Editing a minibinder against the PX domain of sorting nexin-3

The binder covered a surface formed by one face of a helix, a neighbouring proline-rich loop and the first residues of the target, the PX domain of sorting nexin-3 from Mycosarcoma maydis. All structures and effects described here were predicted by models, and none has been checked by experiment.

Target sequence: NFLEVEVRSPLTHGVGRKMYTDYEIVTRTNIPAFKLRYSSVRRRYSDFEYFRDILERESTRVNIPPLPGKVFTNRFTDEVIEARREGLERFLQVVAGHPLLQTGSKVMAAFLQDSGWS

Starting binder sequence: QSRRRIEFGSPEWMLAVLEDWLELVEAQAAADEERGASAEERRGRRRRIRWLENEIAHYRELLAQ

Backbone model:
């Protein structure tokens, strides 16, 4: 079995206070819990926050990794965006690979593959 | 070549992911001064390094048994 998750292709949207960056999450897998062998969805930082909150509430014996920290200044520089990309990618790899989350985590499959997340 | 022998989700797989992640965060921490990273950013990076070191130690112990 395999699962490959990539976080890539940052795009910044909106103007002013409405500005945000989202990322493409590409998933390739042969694991039956995931409906699609290949998927691509876009997620923003607040989507990851919500997802992590769900995992933490539902996973009483799993040490869920912290997300990359919030940045209040210069959050749209290439350096901040890339540091987040790397951290979010590793976050997903760790949680997706965790044995206590794999068998029961419908929220994982939805987060990685469901275009209607939120 | 032998990359494909590591089974997804195994302790070996998890250790490899965690070690790669730690290397990345350490590189980010080393760059913090040049980037002008805030105190909060630096504290967050140190917190993540500690989390990673603890998880790596856990998996190394598992693999030693």

The 65-residue binder began with a loop followed by two helices. Its loop residue Phe8 rested on the target's Phe2, Leu3, Ala96 and Gly97. From its first helix, Trp13, Met14, Trp21, Leu24 and Gln28 faced the target stretch between Glu86 and His98, with Trp21 also reaching Pro65. From its second, Arg48, Trp51 and Glu55 met the target loop between Asn63 and Pro68. Each round was compared with the parent sequence, the best design up to that point. Edited residues always belong to the binder.

Round 1. Met14Tyr+Arg48Gln was predicted to strengthen binding. Tyr14 kept methionine's contacts with the target's Val94, Gly97 and His98 and added hydrogen bonds to their backbone. Gln48 only grazed target residues Pro66 to Pro68, giving up arginine's packing and its hydrogen bond to the Leu67 backbone. The new bonds may have outweighed that loss, but neither edit was tried alone. Both entered the parent sequence.

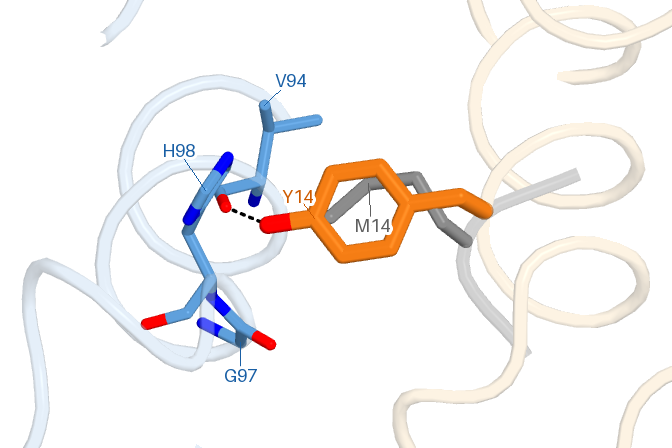
Met14Tyr beside the target's Val94, Gly97 and His98, with the old side chain gray, the new one orange and target residues blue. Here and below, any dashes link polar atoms that lie close in one sampled model; the description keeps to bonds found in a majority of the models.

Round 2. Phe8Leu was also predicted to strengthen binding. In the parent sequence, Phe8 lay against the target's Leu3 and Gly97, whereas leucine lay against Phe2 and Leu3. A smaller aliphatic side chain may have fitted this hydrophobic pair better. The gain came even though binder Tyr14 lost contact with Gly97 and its hydrogen bond to His98. Leu8 was carried forward.

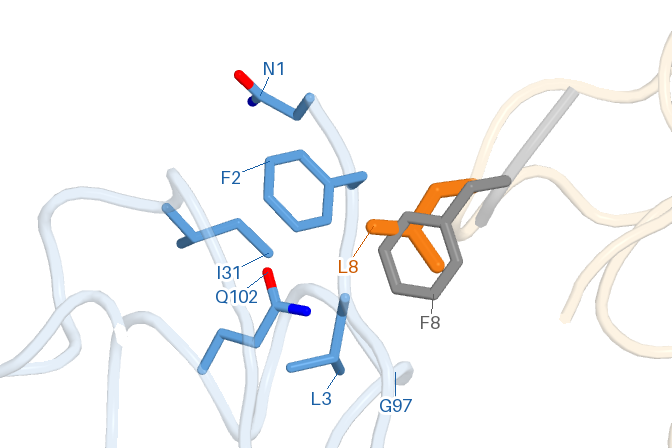
Phe8Leu near the target's Phe2, Leu3 and Gly97.

Round 3. Glu55Arg, in the second helix, was predicted to weaken binding sharply. Glutamate had hydrogen-bonded to the target's Asn63, while arginine merely leaned against it, and binder Leu8 lost contact with target Leu3. Hydrogen bonds gained by the binder's Tyr14 and Trp51 did not compensate, suggesting that a carboxylate suited the asparagine amide better. Glu55 was retained.

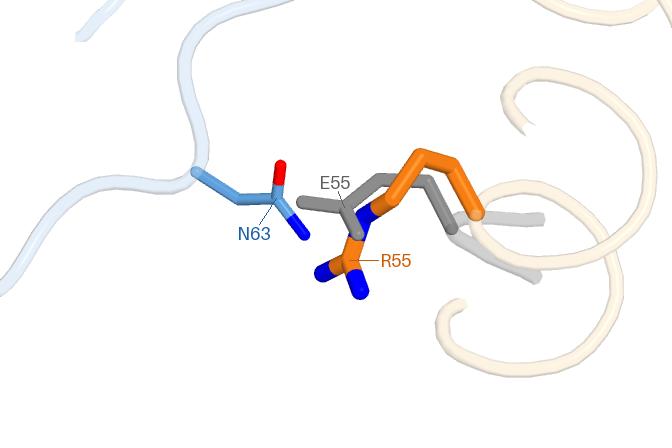
Glu55Arg next to the target's Asn63.

Round 4. For Tyr14Trp, the prediction was much weaker binding. Tyrosine had sat against the target's Val94 and His98, but the tryptophan variant could not be placed reliably on the target. The larger indole may have been hard to accommodate, although no dependable contacts were available to show this. Tyr14 stayed.

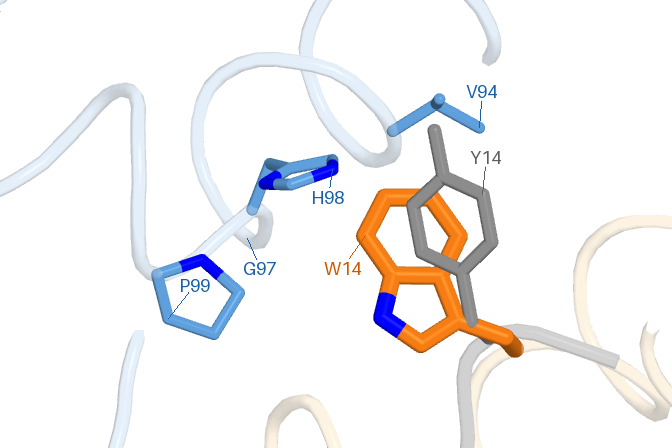
Tyr14Trp with the target's Val94, Gly97, His98 and Pro99.

Round 5. Leu8Asn+Arg35Lys was expected to weaken binding greatly. Asn8 left the target's Phe2 and Leu3 and only brushed Asn1. In the first helix, Lys35 exchanged a faint contact with target Val80 for a salt bridge to Glu79. The binder shifted, bringing its Leu18 onto Val94 and its Tyr59 into a hydrogen bond with His98. Lost hydrophobic packing at position 8 was a plausible cause, and neither edit was kept.

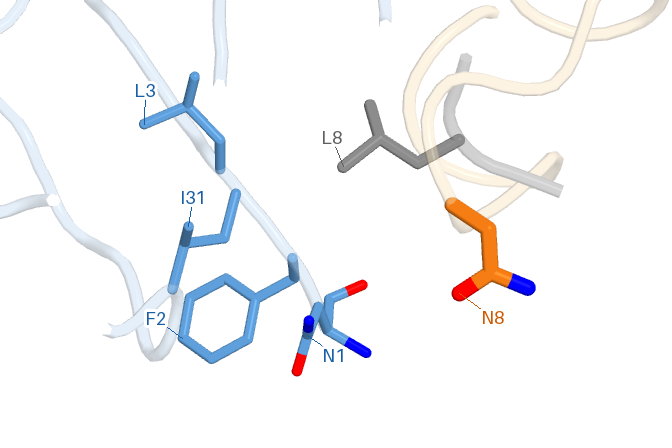
Leu8Asn near the target's Asn1, Phe2 and Leu3.

Round 6. The paired edits Trp21Leu+Leu24Asn were predicted to weaken binding severely. Trp21 had bridged the target's loop and helix through Pro65, Arg90, Phe91 and Val94, while Leu24 had lain against Glu86 and Arg90. The variant had no trustworthy placement. Both edits removed nonpolar surface from the middle of the interface, so either could have been responsible, and both were discarded.

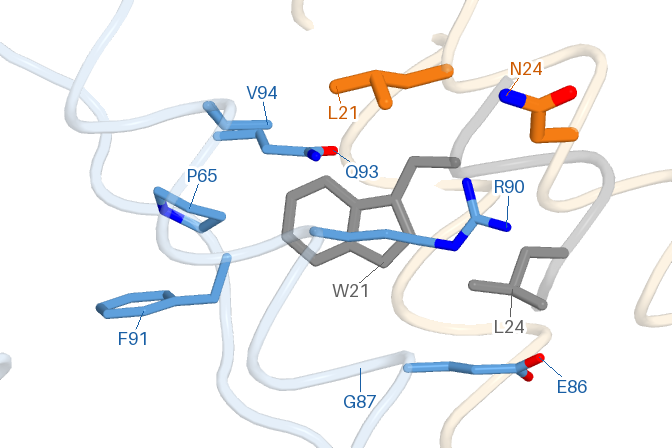
Trp21Leu+Leu24Asn facing the target's Pro65, Glu86, Arg90, Phe91 and Val94.

Round 7. With Gln28Val, modelled binding weakened substantially. Glutamine had hydrogen-bonded to the target's Glu86 and to the backbone of Ala83. Valine, shorter and nonpolar, could do neither and scarcely reached Ala83, which probably explained the decline. New packing between binder Gln48 and target Pro66 did not offset it, and Gln28 remained.

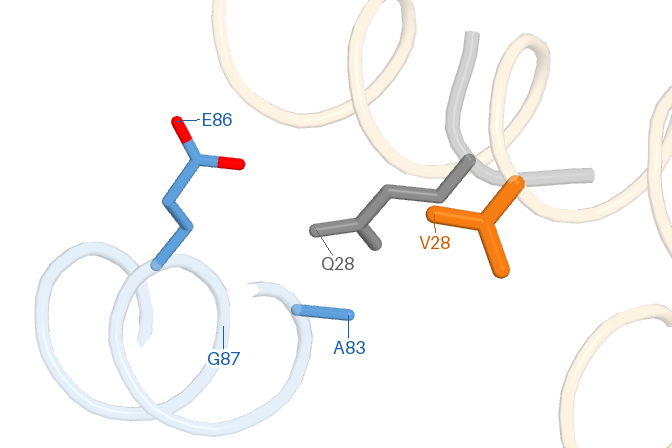
Gln28Val beside the target's Ala83, Glu86 and Gly87.

Round 8. Leu18Ala+Glu55Gln was predicted to weaken binding by a wide margin. Ala18 lost leucine's marginal contact with the target's Val94. Gln55 barely met target Asn63, although binder Trp51 gained a hydrogen bond to it. As in round 3, replacing Glu55 accompanied a decline, hinting that a neutral amide could not stand in for the carboxylate, but Ala18 may have contributed. Neither edit was adopted.

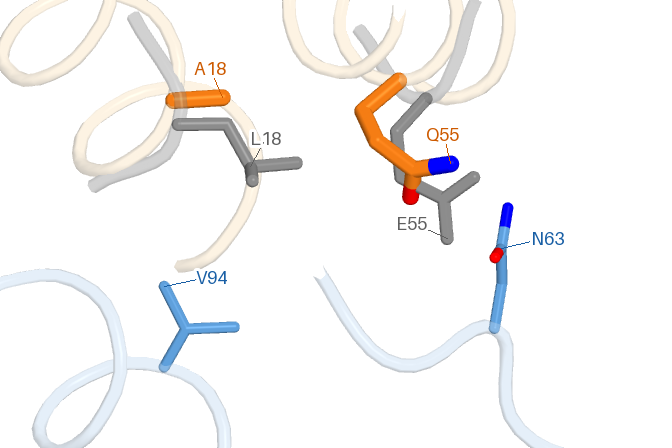
Leu18Ala+Glu55Gln with the target's Val94 and Asn63.

Round 9. After Tyr14Phe+Trp21Glu, predicted binding was far weaker. The binder's position became uncertain, with neither residue showing reliable contacts. Putting a charge where tryptophan had covered the target's Pro65, Phe91 and Val94 seemed the more disruptive edit, though the loss of the tyrosine hydroxyl was not assessed separately. The parent sequence stood.

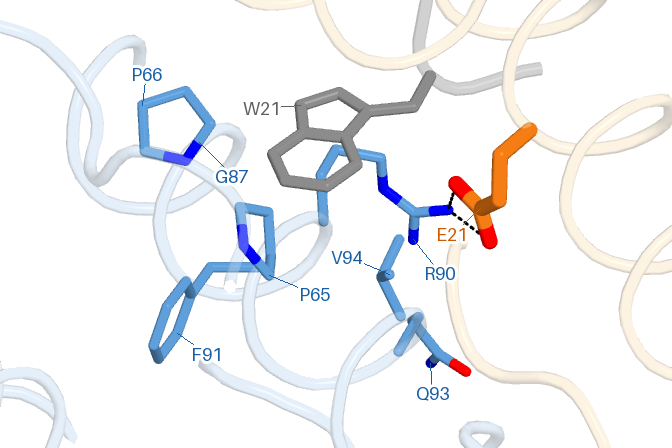
Trp21Glu among the target's Pro65, Arg90, Phe91 and Val94.

Round 10. Leu8Met+Arg35Met was predicted to weaken binding. Met8 preserved leucine's contacts with the target's Phe2 and Leu3, and Met35 skimmed Glu79 instead of Val80. Elsewhere, binder Gln28 lost its hydrogen bond to Glu86 while Trp51 gained one to Asn63. These modest rearrangements offered no clear explanation, and the edits were dropped.

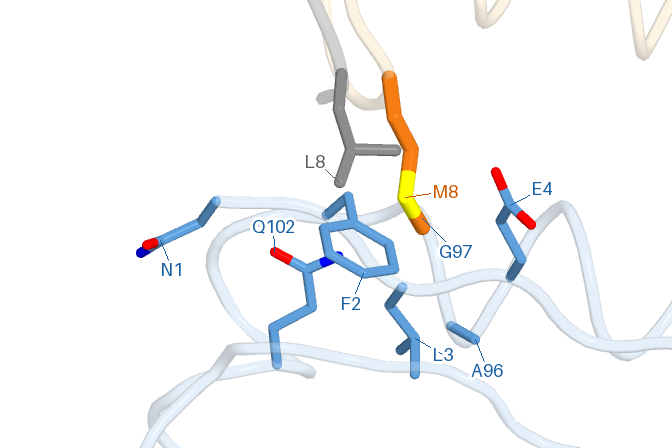
Leu8Met near the target's Phe2, Leu3, Ala96 and Gly97.

Round 11. Tyr14Ile+Asp20Thr was expected to weaken binding markedly. Isoleucine kept contact with the target's His98 but not Val94, and Thr20, like aspartate before it, made only glancing contact with Arg90. Branching close to the backbone may have suited position 14 poorly, and the lost negative charge near Arg90 may also have mattered. The pair was rejected.

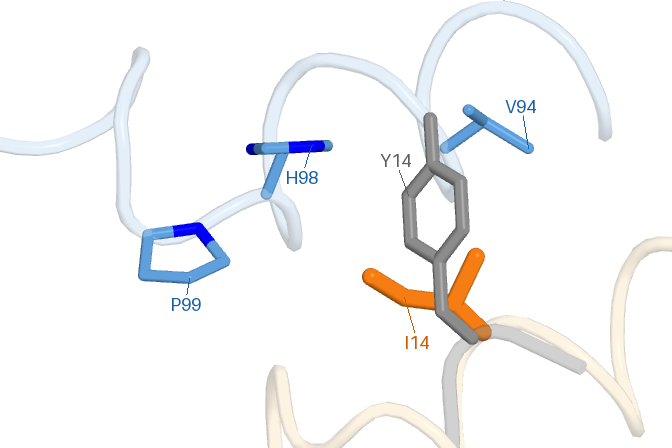
Tyr14Ile beside the target's Val94, His98 and Pro99.

Round 12. Glu55Pro was predicted to weaken binding drastically. No convincing arrangement of the complex emerged. Proline could not supply glutamate's hydrogen bond to the target's Asn63 and, lacking a backbone amide hydrogen, may also have distorted the binder's second helix. Glutamate was again retained.

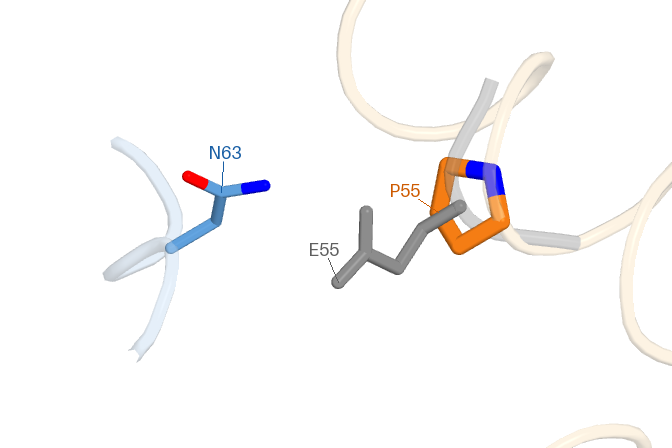
Glu55Pro next to the target's Asn63.

Round 13. Tyr14Val+Glu41Leu brought a steep fall in predicted binding. Tyr14 had contacted the target's Val94 and His98, and Glu41, in the second helix, had rested on Val71. The variant could not be positioned with confidence. Valine shared the branching of the isoleucine in round 11, but its effect could not be separated from that of Leu41. Neither was carried forward.

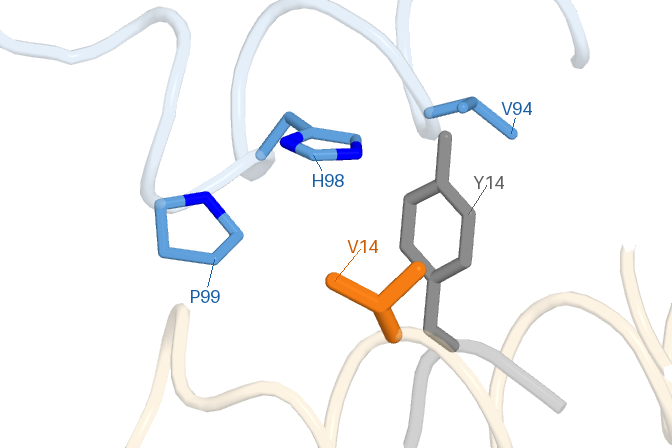
Tyr14Val with the target's Val94, His98 and Pro99.

Round 14. Leu8Tyr+Asp20Asn was predicted to weaken binding considerably. Tyr8 nevertheless kept the target's Phe2 and Leu3, reached Gly97, and hydrogen-bonded to Gln102 and the backbone of Leu3, Ala96 and Gly97. Asn20 hydrogen-bonded to Arg90, and the binder's Tyr14 and Trp51 gained contacts too. The richer network left the result unexplained and showed that added contacts need not improve a design. The parent sequence was unchanged.

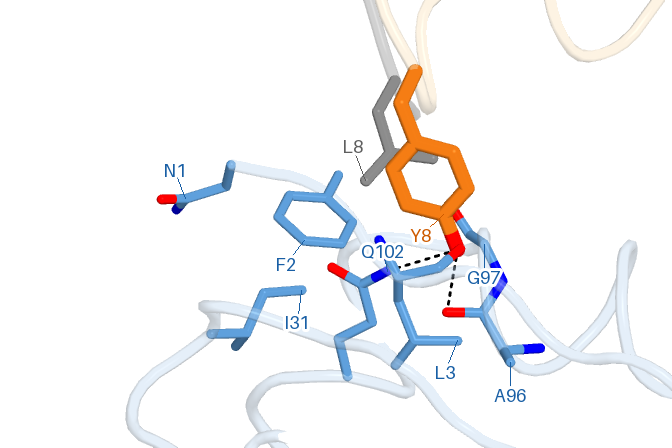
Leu8Tyr among the target's Phe2, Leu3, Ala96, Gly97 and Gln102.

Round 15. With Trp21Lys+Trp51Met, binding was computed to weaken profoundly. Trp51 had covered the target loop from Asn63 to Pro66, sharing Pro65 with Trp21. Without the indoles, the binder had no dependable placement. Flexible side chains were probably poor substitutes for flat rings against these prolines, although the separate effects were unknown. Both tryptophans stayed.

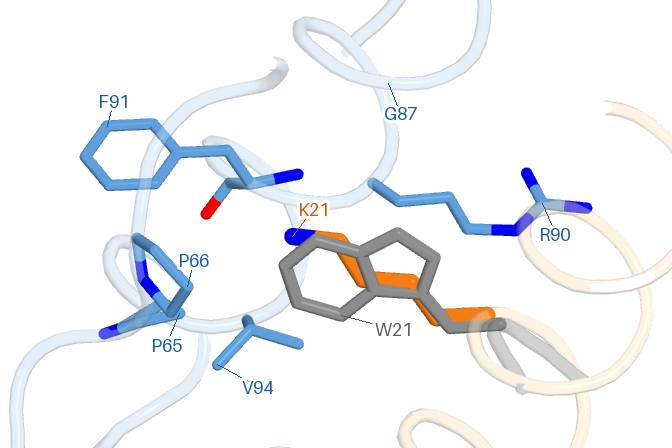
Trp21Lys, laid onto the parent sequence's pose, with the target's Pro65, Arg90, Phe91 and Val94.

Round 16. Tyr14Met+Leu24Trp was predicted to strengthen binding greatly. Trp24 kept leucine's contacts with the target's Glu86 and Arg90 and extended over Ala83 and Gly87, whose small size plausibly left room for a broad ring. Binder Asp20 formed a salt bridge with Arg90, while Gln28 lost its hydrogen bond to Glu86. The restored Met14 contacted His98 but not Val94. Trp24 seemed the likelier source of the gain, though it was never tried alone. Both edits joined the parent sequence.

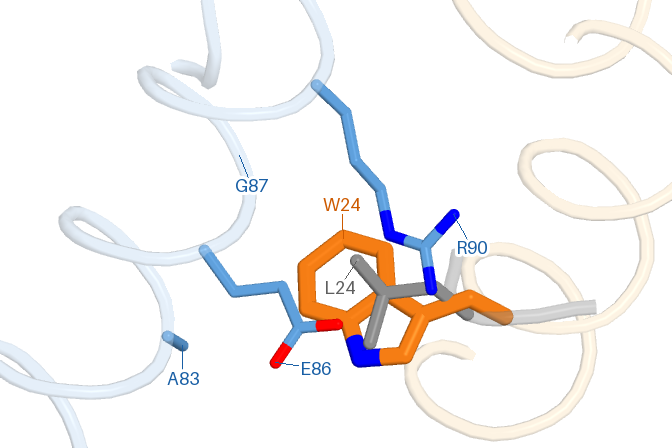
Leu24Trp against the target's Ala83, Glu86, Gly87 and Arg90.

Round 17. Asp20Phe+Glu40Asp was predicted to weaken binding steeply. Phenylalanine could not maintain the salt bridge with the target's Arg90, whereas Glu40 had been only lightly in touch with Lys70. Loss of the charge pair was thus the more obvious explanation, but the modelled complex was too uncertain to confirm it. Both edits were set aside.

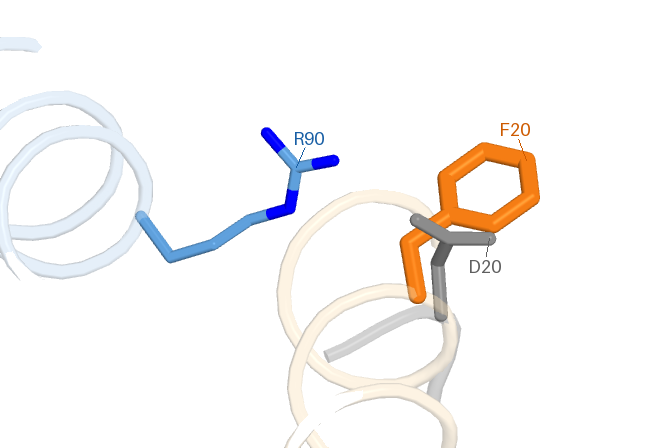
Asp20Phe beside the target's Arg90.

Round 18. For Leu8Glu+Asp20Ile, the models indicated much weaker binding and no reliable placement. A charge replaced the leucine that had lain against the target's Asn1, Phe2 and Leu3, and a hydrocarbon replaced the partner of Arg90. Either mismatch could have accounted for the result, and neither edit was kept.

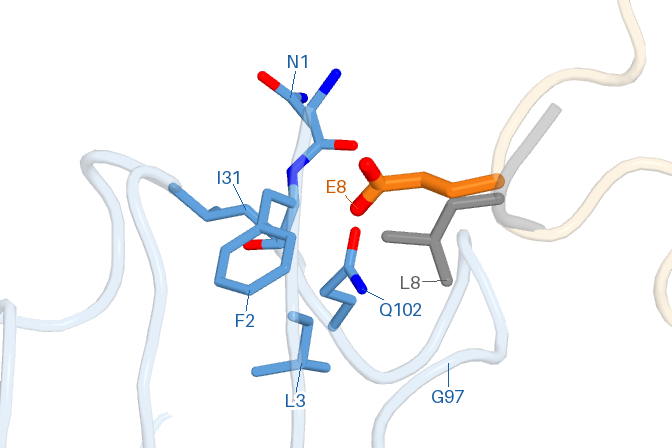
Leu8Glu, laid onto the parent sequence's pose, near the target's Asn1, Phe2 and Leu3.

Round 19. Met14Ser+Gln48Ala was expected to weaken binding heavily. Serine lost methionine's contact with the target's His98 and found no steady replacement. Ala48 grazed only Pro66, where glutamine had also brushed Leu67 and Pro68. Shortening these side chains probably left the edges of the interface poorly filled, despite a new hydrogen bond from binder Trp24 to Glu86. The edits were not adopted.

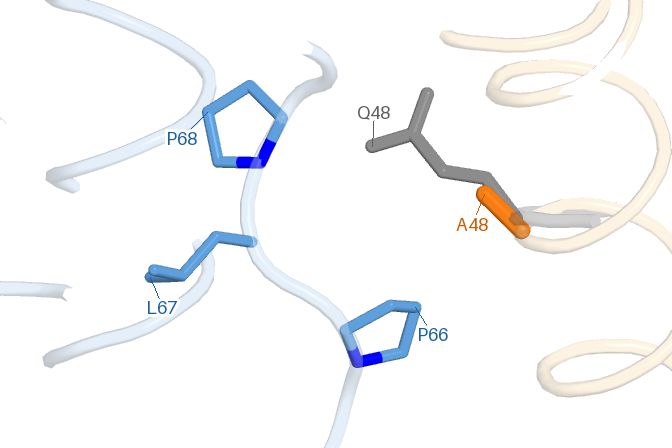
Gln48Ala facing the target's Pro66, Leu67 and Pro68.

The best design overall came from round 16 and differed from the start by Phe8Leu+Leu24Trp+Arg48Gln. Its interface was modelled with confidence, and it was predicted to bind far more strongly than the starting binder.

Final binder sequence: QSRRRIELGSPEWMLAVLEDWLEWVEAQAAADEERGASAEERRGRRRQIRWLENEIAHYRELLAQ

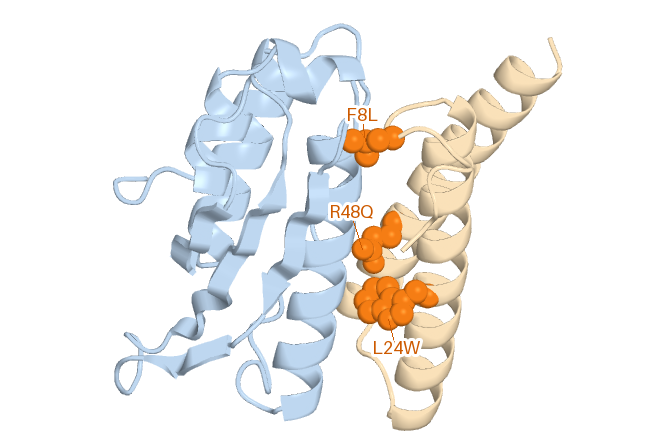
The whole final complex, with the target pale blue, the binder pale orange and the side chains that differ from the start as orange spheres.

Against this target, the predictions favored broad aromatic rings at the centre of the binder's interface: Trp21 across Pro65, Arg90, Phe91 and Val94, Trp24 over Ala83, Glu86, Gly87 and Arg90, and Trp51 along Asn63 to Pro66. They also favored acidic partners for the target's Arg90 and Asn63, supplied by Asp20 and Glu55. At the margins, the preferred binder residues were leucine at position 8 against Phe2 and Leu3, methionine or tyrosine at 14 against His98, and glutamine rather than valine at 28. Binder Trp13 rested on Gly97 but was never varied.

The predictions argued against replacing Trp21 or Trp51 with smaller or charged residues, removing either acid, making position 8 polar or aromatic, and putting tryptophan or short or β-branched residues at 14. Much of this evidence came from paired edits, so the most direct support was for Leu8, Gln28, Glu55 and the avoidance of Trp14.